Designing a nanobody against a transposase IS200-like domain

The target is a transposase IS200-like domain-containing protein from Pseudomonadota.

Target sequence: MQYRRSLVAGGTYFFTLVTHGRAPWFAHAPWVDALGEAMRHVRQTHPFETLAIAVMPDHLHCLWRLPEGDADYATRWMLIKQTVTRCIRAQHPGAKVWQDRFWEHTIRNDNDYAVHCNYIHFNPVKHGLVAQASDWQHSSFARFVAEGIYDTAWGVSAMPRMPIVSPGE

Starting nanobody, numbered sequentially along the chain: QVQLVESGGGVVQPGRSLRLSCAASGFTFDDYDEGWYRQAPGKQRELVAYINSDGSKTRYADSVKGRFTISRDNSKNTMYLQMNSLKPEDTAVYYCARIDLDPIPRLYWGQGTQVTVSS

Computed backbone of the complex, before any changes:
Amino acid sequence: MQYRRSLVAGGTYFFTLVTHGRAPWFAHAPWVDALGEAMRHVRQTHPFETLAIAVMPDHLHCLWRLPEGDADYATRWMLIKQTVTRCIRAQHPGAKVWQDRFWEHTIRNDNDYAVHCNYIHFNPVKHGLVAQASDWQHSSFARFVAEGIYDTAWGVSAMPRMPIVSPGE
Amino acid sequence: QVQLVESGGGVVQPGRSLRLSCAASGFTFDDYDEGWYRQAPGKQRELVAYINSDGSKTRYADSVKGRFTISRDNSKNTMYLQMNSLKPEDTAVYYCARIDLDPIPRLYWGQGTQVTVSS
Repeated sequence: MQYRRSLVAGGTYFFTLVTHGRAPWFAHAPWVDALGEAMRHVRQTHPFETLAIAVMPDHLHCLWRLPEGDADYATRWMLIKQTVTRCIRAQHPGAKVWQDRFWEHTIRNDNDYAVHCNYIHFNPVKHGLVAQASDWQHSSFARFVAEGIYDTAWGVSAMPRMPIVSPGE
Repeated sequence: QVQLVESGGGVVQPGRSLRLSCAASGFTFDDYDEGWYRQAPGKQRELVAYINSDGSKTRYADSVKGRFTISRDNSKNTMYLQMNSLKPEDTAVYYCARIDLDPIPRLYWGQGTQVTVSS
């Protein structure tokens, strides 16, 4: 962790969560808002830092950093998923919102982190939702541009480097 | 009710200048990052210029660097794009955008203003 010595505490984790039956709940702004509120609420009692995220209609990818000594991402996702399900069921009684399991990967080094960030931000282009990463409204792409990590046309002229194994989608 | 209203578009000859404005209302303007996007005929929308909430950081697409300048006046709830040395390739609908980064990133666009650069 050369450039992140001050961030040695806690692990960094990559996640893929998929909706039940690939239902496109997150094509609808109210359900993306519900997901955001659930994450904000759970973060108050179970802290985590979202380092990168993209939300597609039927799945999401994100990178979290957890506090030192805390590896309990499972409780965090359980609470988030329960809250989102409750919100959706208020209008869709009996809905099953999530697949039972989610994909997780512990980030091992800076290169592993970088290729997973690339996967997250390019995912809307990979799925044909947009032609350029900058056009997907539910991703952390704009923050990566602001921080100088990506230029504004990142991924347009060349395929970014990606994880070799497709992360759970 | 987030509102973003673009103005200042028009038809100009190559080499000339335009200044776009974005009037913001319905939110605390200086809490948010902003940007200018454009969409040319038959093409996808692209981020042209970015500015953070206090104006201390800016970023530009390579195609406009040195010609376009993004700025903001937080006391007037207004963002600007100064477009110099305009080229036919700059022809597009220009949108201002509010950029939300937390908890889930989200973009809010205005209705857009047409810029046409023709010889």

Every structure and binding outcome here comes from computation, with no experimental measurement behind it.

1. What does Asp33Ile + Asn52Arg do to the starting nanobody? Prediction: the pair is expected to help greatly. In the binder's CDR1, Asp33 has no stable partner, whereas Ile33 rests against target Ala146, a plausible nonpolar match. Position 52 in CDR2 makes no consistent contact before or after, but the credit cannot be divided between the replacements. This design becomes the template, the best so far and the base for further changes.

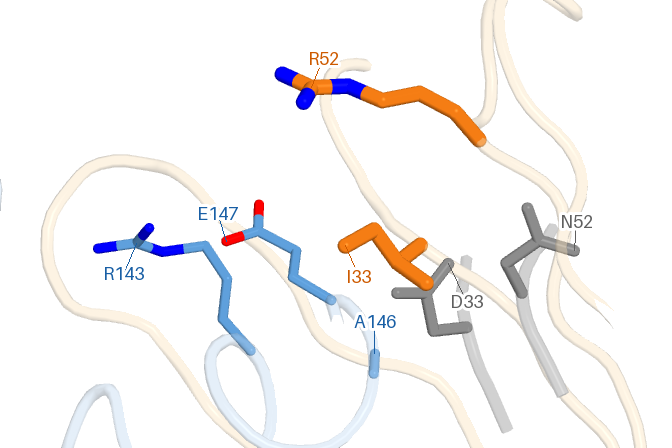
Asp33Ile + Asn52Arg, with old side chains in gray, new ones in orange, and target Arg143, Ala146 and Glu147 in blue. Each close-up shows one of several predicted models, with close polar atoms joined by dashes; only those that persist from model to model count as bonds in the text.

2. How does Arg52Lys + Pro105Ala fare? Prediction: binding is sharply reduced, and the template stays. Pro105 in CDR3 nestles against target Ile53, Ser139 and Ser140, while alanine reaches only Ser140. Losing the ring may cost both packing and loop rigidity. Neither residue at binder position 52 holds a steady contact, though that replacement could also contribute.

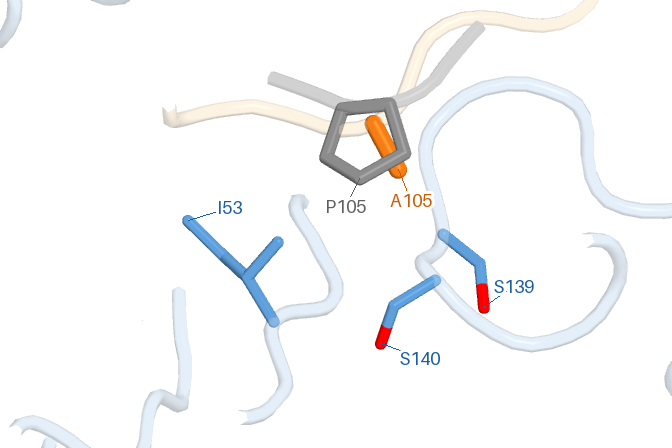
Pro105Ala beside target Ile53, Ser139 and Ser140.

3. What comes of Ser56Asp + Ile99Val? Prediction: binding is improved, so both replacements enter the template. Position 56 in CDR2 has no regular partner either way, and Val99 in CDR3 keeps isoleucine's contact with target Ala142. Elsewhere, binder Ile33 reaches target Arg143, and binder Leu107 leaves target Ala142 for Gln137, forming a hydrogen bond between backbones. The smaller valine may let the loop settle differently, but it is not tested alone.

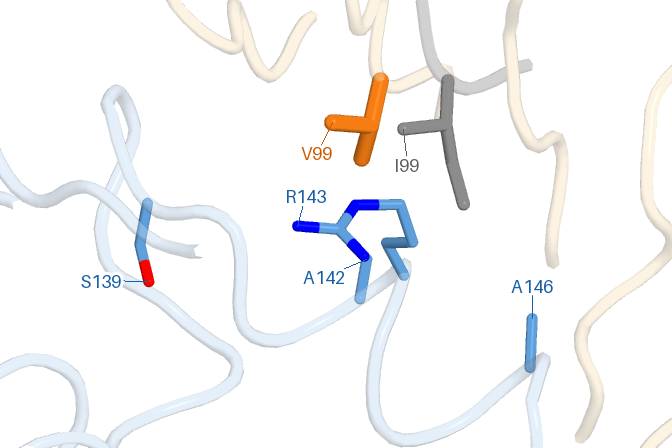
Ile99Val with target Ser139, Ala142, Arg143 and Ala146.

4. What happens with Val99Lys + Pro103Ala? Prediction: the pair is expected to hurt badly and is dropped. In the template's CDR3, Val99 touches target Ala142 and Pro103 lies against a target helix at Gly36 and Arg40. The variant cannot be placed reliably, so its contacts are unknown. A long, charged lysine may fit poorly beside alanine, and removing proline may loosen the loop.

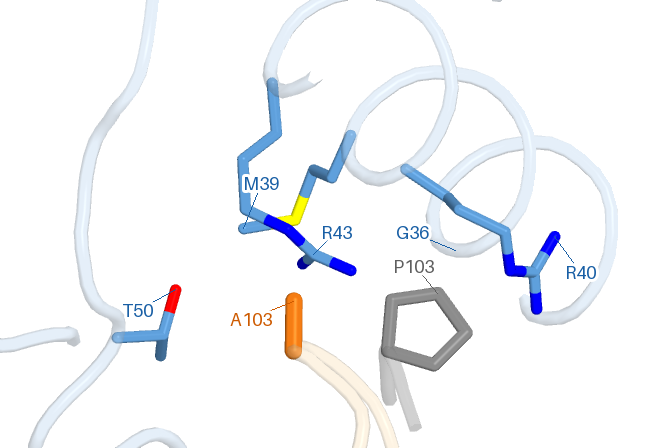
Pro103Ala with target Gly36, Met39, Arg40 and Arg43.

5. How does the template respond to Tyr50Asp + Leu101Val? Prediction: binding is greatly reduced, and neither replacement is kept. Tyr50 in CDR2 normally covers target Ala142 and Val145, while Leu101 in CDR3 leans on target Arg143. No dependable arrangement emerges for the variant. Aspartate would bring charge to a nonpolar patch and valine would have less reach than leucine, so either could be responsible.

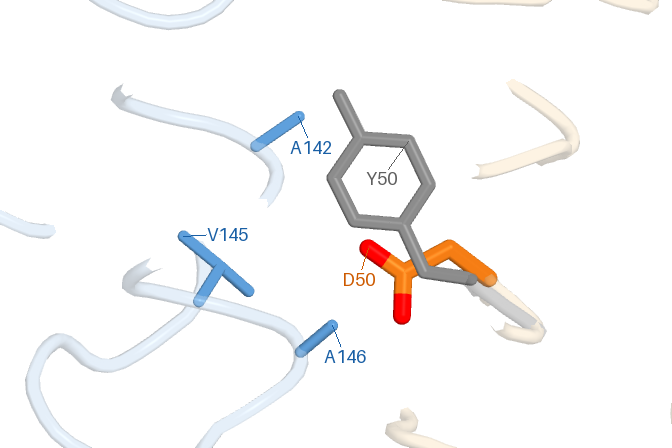
Tyr50Asp, with the variant laid onto the earlier design's pose, near target Ala142, Val145 and Ala146.

6. What does Pro105Asn do by itself? Prediction: it is expected to hurt, so proline stays. Asparagine keeps target Ser140 and hydrogen-bonds to Arg143, but gives up Ile53, Ser139 and the current template's backbone hydrogen bond to His138. Binder Asp102 also loses its salt bridge to target Arg43, suggesting that proline helps position its CDR3 neighbours.

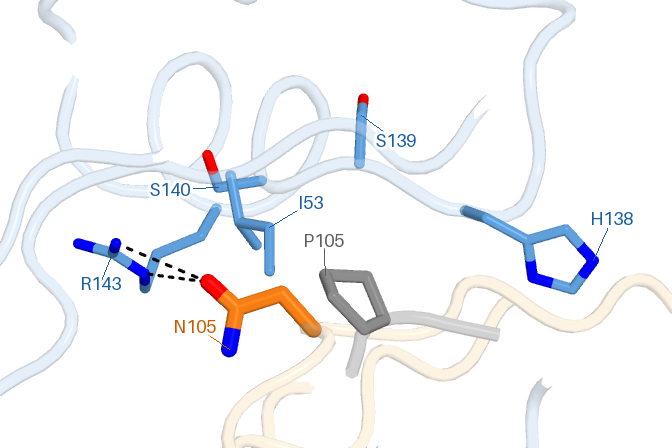
Pro105Asn among target Ile53, His138, Ser139, Ser140 and Arg143.

7. What follows from Arg59Ser + Ile104Trp? Prediction: binding is reduced by a wide margin, leaving the template as it is. Arg59 in CDR2 lies along target Val145, Ala146 and Gly148 and hydrogen-bonds to the Val145 backbone, none of which serine maintains. Ile104 in CDR3 fits among target Val32, Leu35, Gly36, Met39 and Val55. Tryptophan instead meets Val32, Ile53, Val55 and His138 as the binder shifts, so it may be too bulky for the original hydrophobic site.

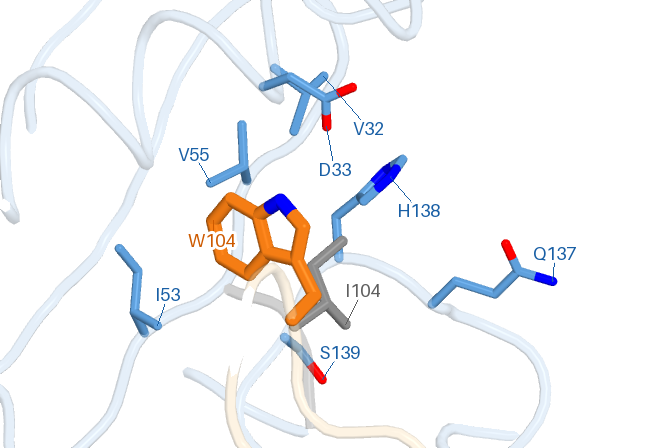
Ile104Trp, with the old binder laid onto the new pose, near target Val32, Ile53, Val55 and His138.

8. How does Asp102Trp + Pro105Asn compare? Prediction: these CDR3 replacements are expected to hurt severely and are set aside. Tryptophan exchanges the salt bridge to target Arg43 for contact with Gly36, Met39 and Arg40. Asparagine touches target Ser140 and Ala142, losing Ile53, His138 and Ser139. The nanobody sits differently, perhaps because two of the loop's anchors change at once.

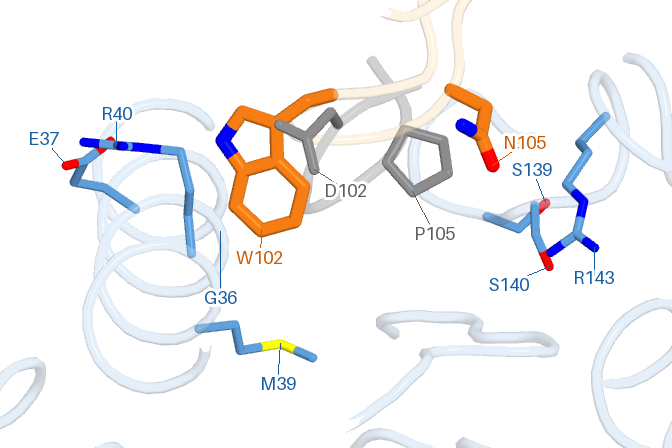
Asp102Trp + Pro105Asn with target Gly36, Met39, Arg40 and Ser140.

9. What is the effect of Arg52His + Leu107Arg? Prediction: binding is reduced, and the template stands. In this template, binder Arg52 forms a salt bridge with target Glu147, whereas the shorter, mostly neutral histidine only grazes Ala146. In CDR3, Arg107 still touches target Gln137 and hydrogen-bonds to the Ser134 backbone, but loses leucine's Asp135 contact and backbone pairing with Gln137. The new bond apparently does not cover the combined losses.

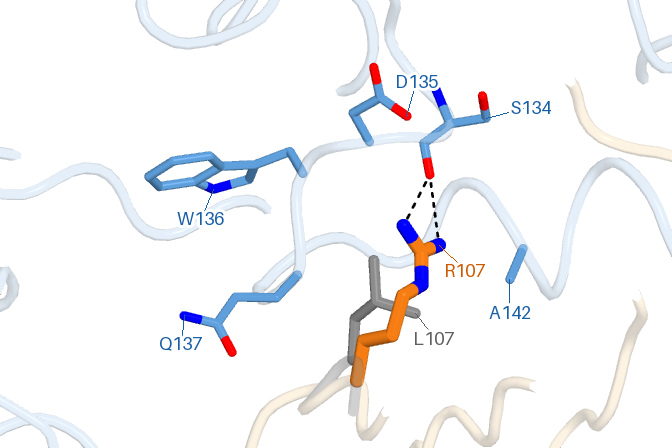
Leu107Arg beside target Ser134, Asp135 and Gln137.

10. What about Val99Ala + Leu107Lys? Prediction: binding is strongly reduced, so both are discarded. Binder Ala99 hardly reaches target Ala142. Binder Lys107 preserves the backbone pairing with target Gln137 and bonds to the Ser134 backbone, but loses Asp135. Thinner nonpolar packing may matter, although these modest changes do not fully explain so large a drop.

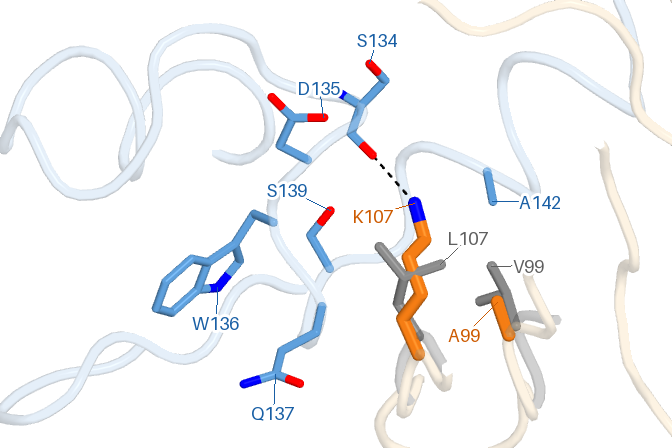
Val99Ala + Leu107Lys with target Ser134, Asp135, Gln137 and Ala142.

11. What does Phe29Ser change? Prediction: it is expected to help, and it joins the template. Phe29 in CDR1 only brushes target Arg40, and serine has no lasting contact. Meanwhile, Leu47 in the binder's framework gains contact with target Ser134. The benefit may be indirect, since the contacts at position 29 do not account for it.

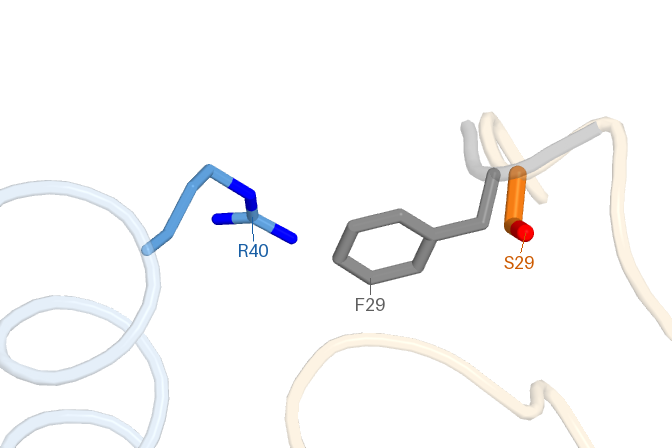
Phe29Ser near target Arg40.

12. How does Arg59Tyr fare? Prediction: binding is reduced, and arginine is retained. Tyrosine keeps target Val145 and trades Ala146 and Gly148 for Asp151 and Thr152, without the hydrogen bond to the Val145 backbone. Arginine's flexible reach and hydrogen-bond donors seem better suited to this end of the target helix.

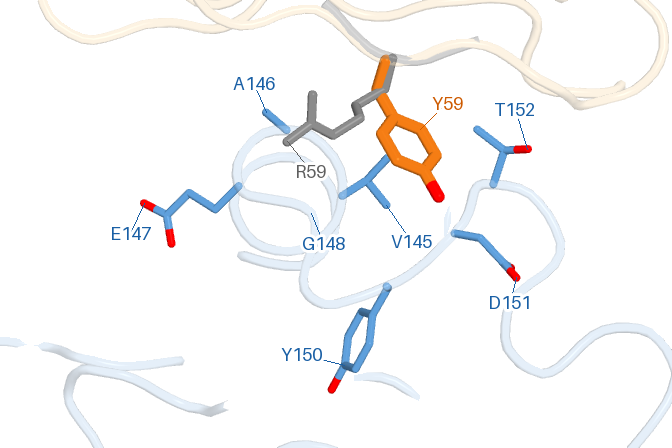
Arg59Tyr with target Val145, Ala146, Gly148, Asp151 and Thr152.

13. What comes of Asp102Leu? Prediction: this replacement is expected to hurt greatly and is not adopted. The salt bridge to target Arg43 disappears, and leucine makes only glancing contact with Arg40. Binder contacts with target Gln132, Ser134 and Asp135 go as well. As a lone replacement, this gives the clearest sign that a negative charge facing Arg43 is valuable.

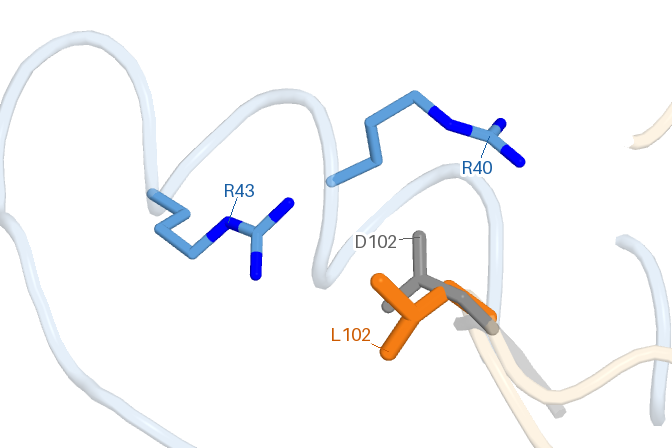
Asp102Leu beside target Arg40 and Arg43.

14. What happens with Ile33Tyr + Leu107Phe? Prediction: binding is reduced, so the template is unchanged. Binder Tyr33 keeps target Ala146 and hydrogen-bonds to Glu147, but loses Ala142 and Arg143. Binder Phe107 retains the backbone pairing with target Gln137 while its packing moves to Ala142. Despite some new contacts elsewhere, framework hydrogen bonds to target Gln132 and Ser134 vanish, so the larger rings may alter how the binder sits.

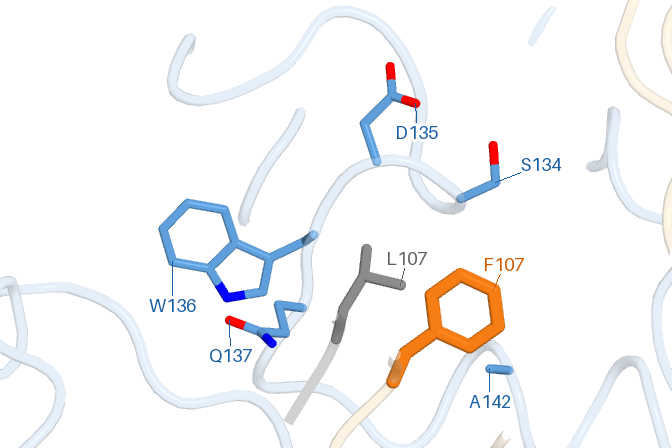
Leu107Phe with target Asp135, Gln137 and Ala142.

15. How does the template take Tyr50His + Arg59Lys? Prediction: binding is much reduced, and the pair is left out. Histidine preserves tyrosine's contacts with target Ala142 and Val145. Lysine, however, only skims Val145 and lacks arginine's hydrogen bond, and the framework loses its hold on target Ser134. Positive charge alone may be insufficient at binder position 59, though histidine could share the blame.

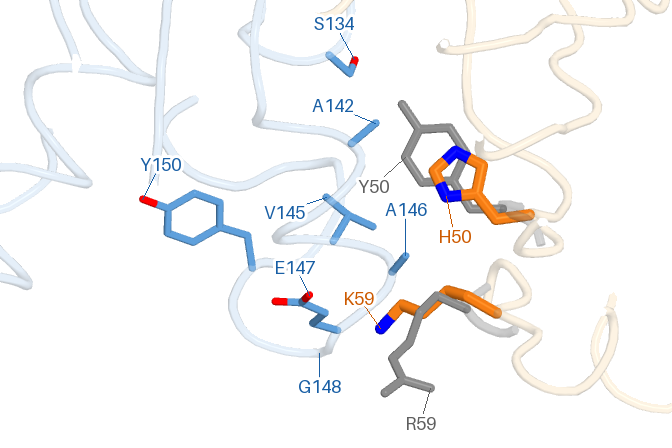
Tyr50His + Arg59Lys with target Ser134, Ala142, Val145, Ala146 and Gly148.

16. What does Pro105Arg do? Prediction: it is expected to hurt heavily, and proline remains. The template's compact ring sits against target Ile53, Ser139 and Ser140, whereas the variant has no trustworthy placement from which to read contacts. A long, charged side chain probably suits neither that space nor the loop's shape.

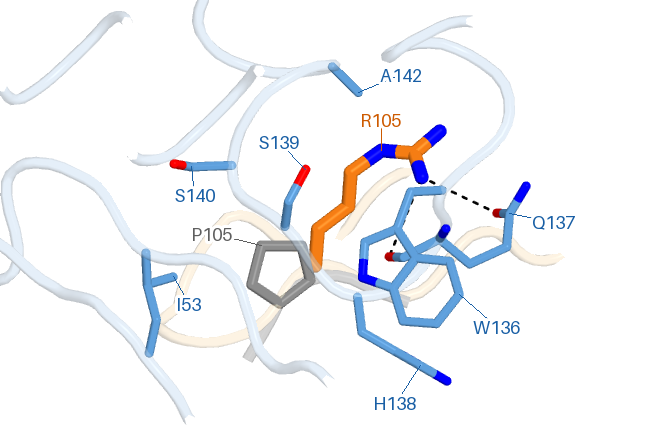
Pro105Arg with target Ile53, His138, Ser139 and Ser140.

17. What results from Arg52Tyr + Asp102Trp? Prediction: binding is reduced, and neither replacement carries forward. Binder Tyr52 rests on target Ala146, and binder Trp102 spreads over target Met39, Arg40, Arg43 and Phe48. The salt bridges to target Glu147 and Arg43 are both lost. Broad aromatic contact may partly compensate, which would fit a milder decline than with Asp102Leu.

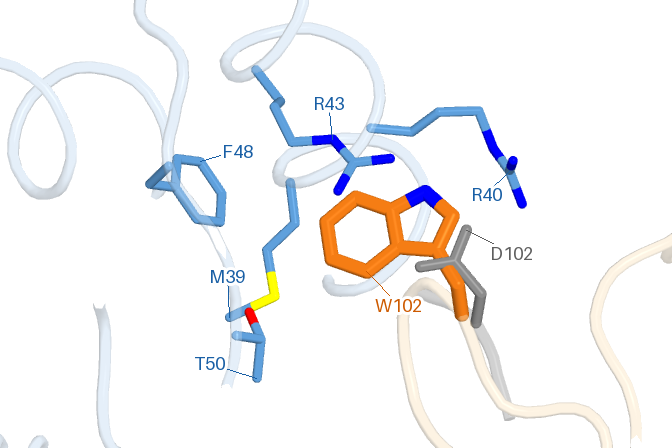
Asp102Trp among target Met39, Arg40, Arg43 and Phe48.

The best design overall is the template from round 11, carrying Phe29Ser + Asp33Ile + Asn52Arg + Ser56Asp + Ile99Val. Its predicted binding is greatly improved over the start, and its interface is modelled with confidence.

Final sequence: QVQLVESGGGVVQPGRSLRLSCAASGFTSDDYIEGWYRQAPGKQRELVAYIRSDGDKTRYADSVKGRFTISRDNSKNTMYLQMNSLKPEDTAVYYCARVDLDPIPRLYWGQGTQVTVSS

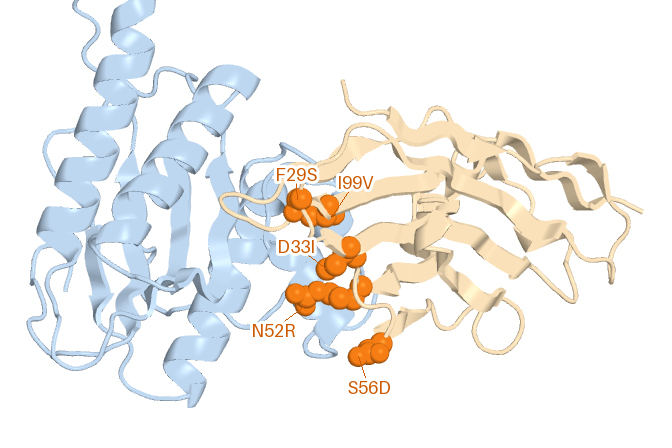
The whole final complex, with the target in pale blue, the binder in pale orange and side chains that differ from the start as orange spheres.

Against this target, the predictions favor a closely fitted CDR3. Binder Asp102 supplies a negative charge for target Arg43, Ile104 brings a medium-sized hydrophobic side chain to the patch around target Leu35 and Met39, and Pro105 sets a compact ring against target Ile53. Binder Val99, Leu101, Pro103 and Leu107 add nonpolar contact, though they are only changed in pairs. Binder Arg106 pairs with target Asp33 and is never varied.

Outside CDR3, the favored binder presents the nonpolar surfaces of Ile33 and Tyr50 to the target helix bearing Ala142, Val145 and Ala146. Arginines at binder positions 52 and 59 engage target Glu147 and the Val145 backbone, respectively, and serine is preferred to phenylalanine at binder position 29. The predictions argue against removing the binder's charge at 102, replacing Pro105 or exchanging Arg59. With less certainty, they also disfavor extra bulk at 104, charge at 50, 99 or 107, and aromatic contacts gained at the cost of existing salt bridges and hydrogen bonds.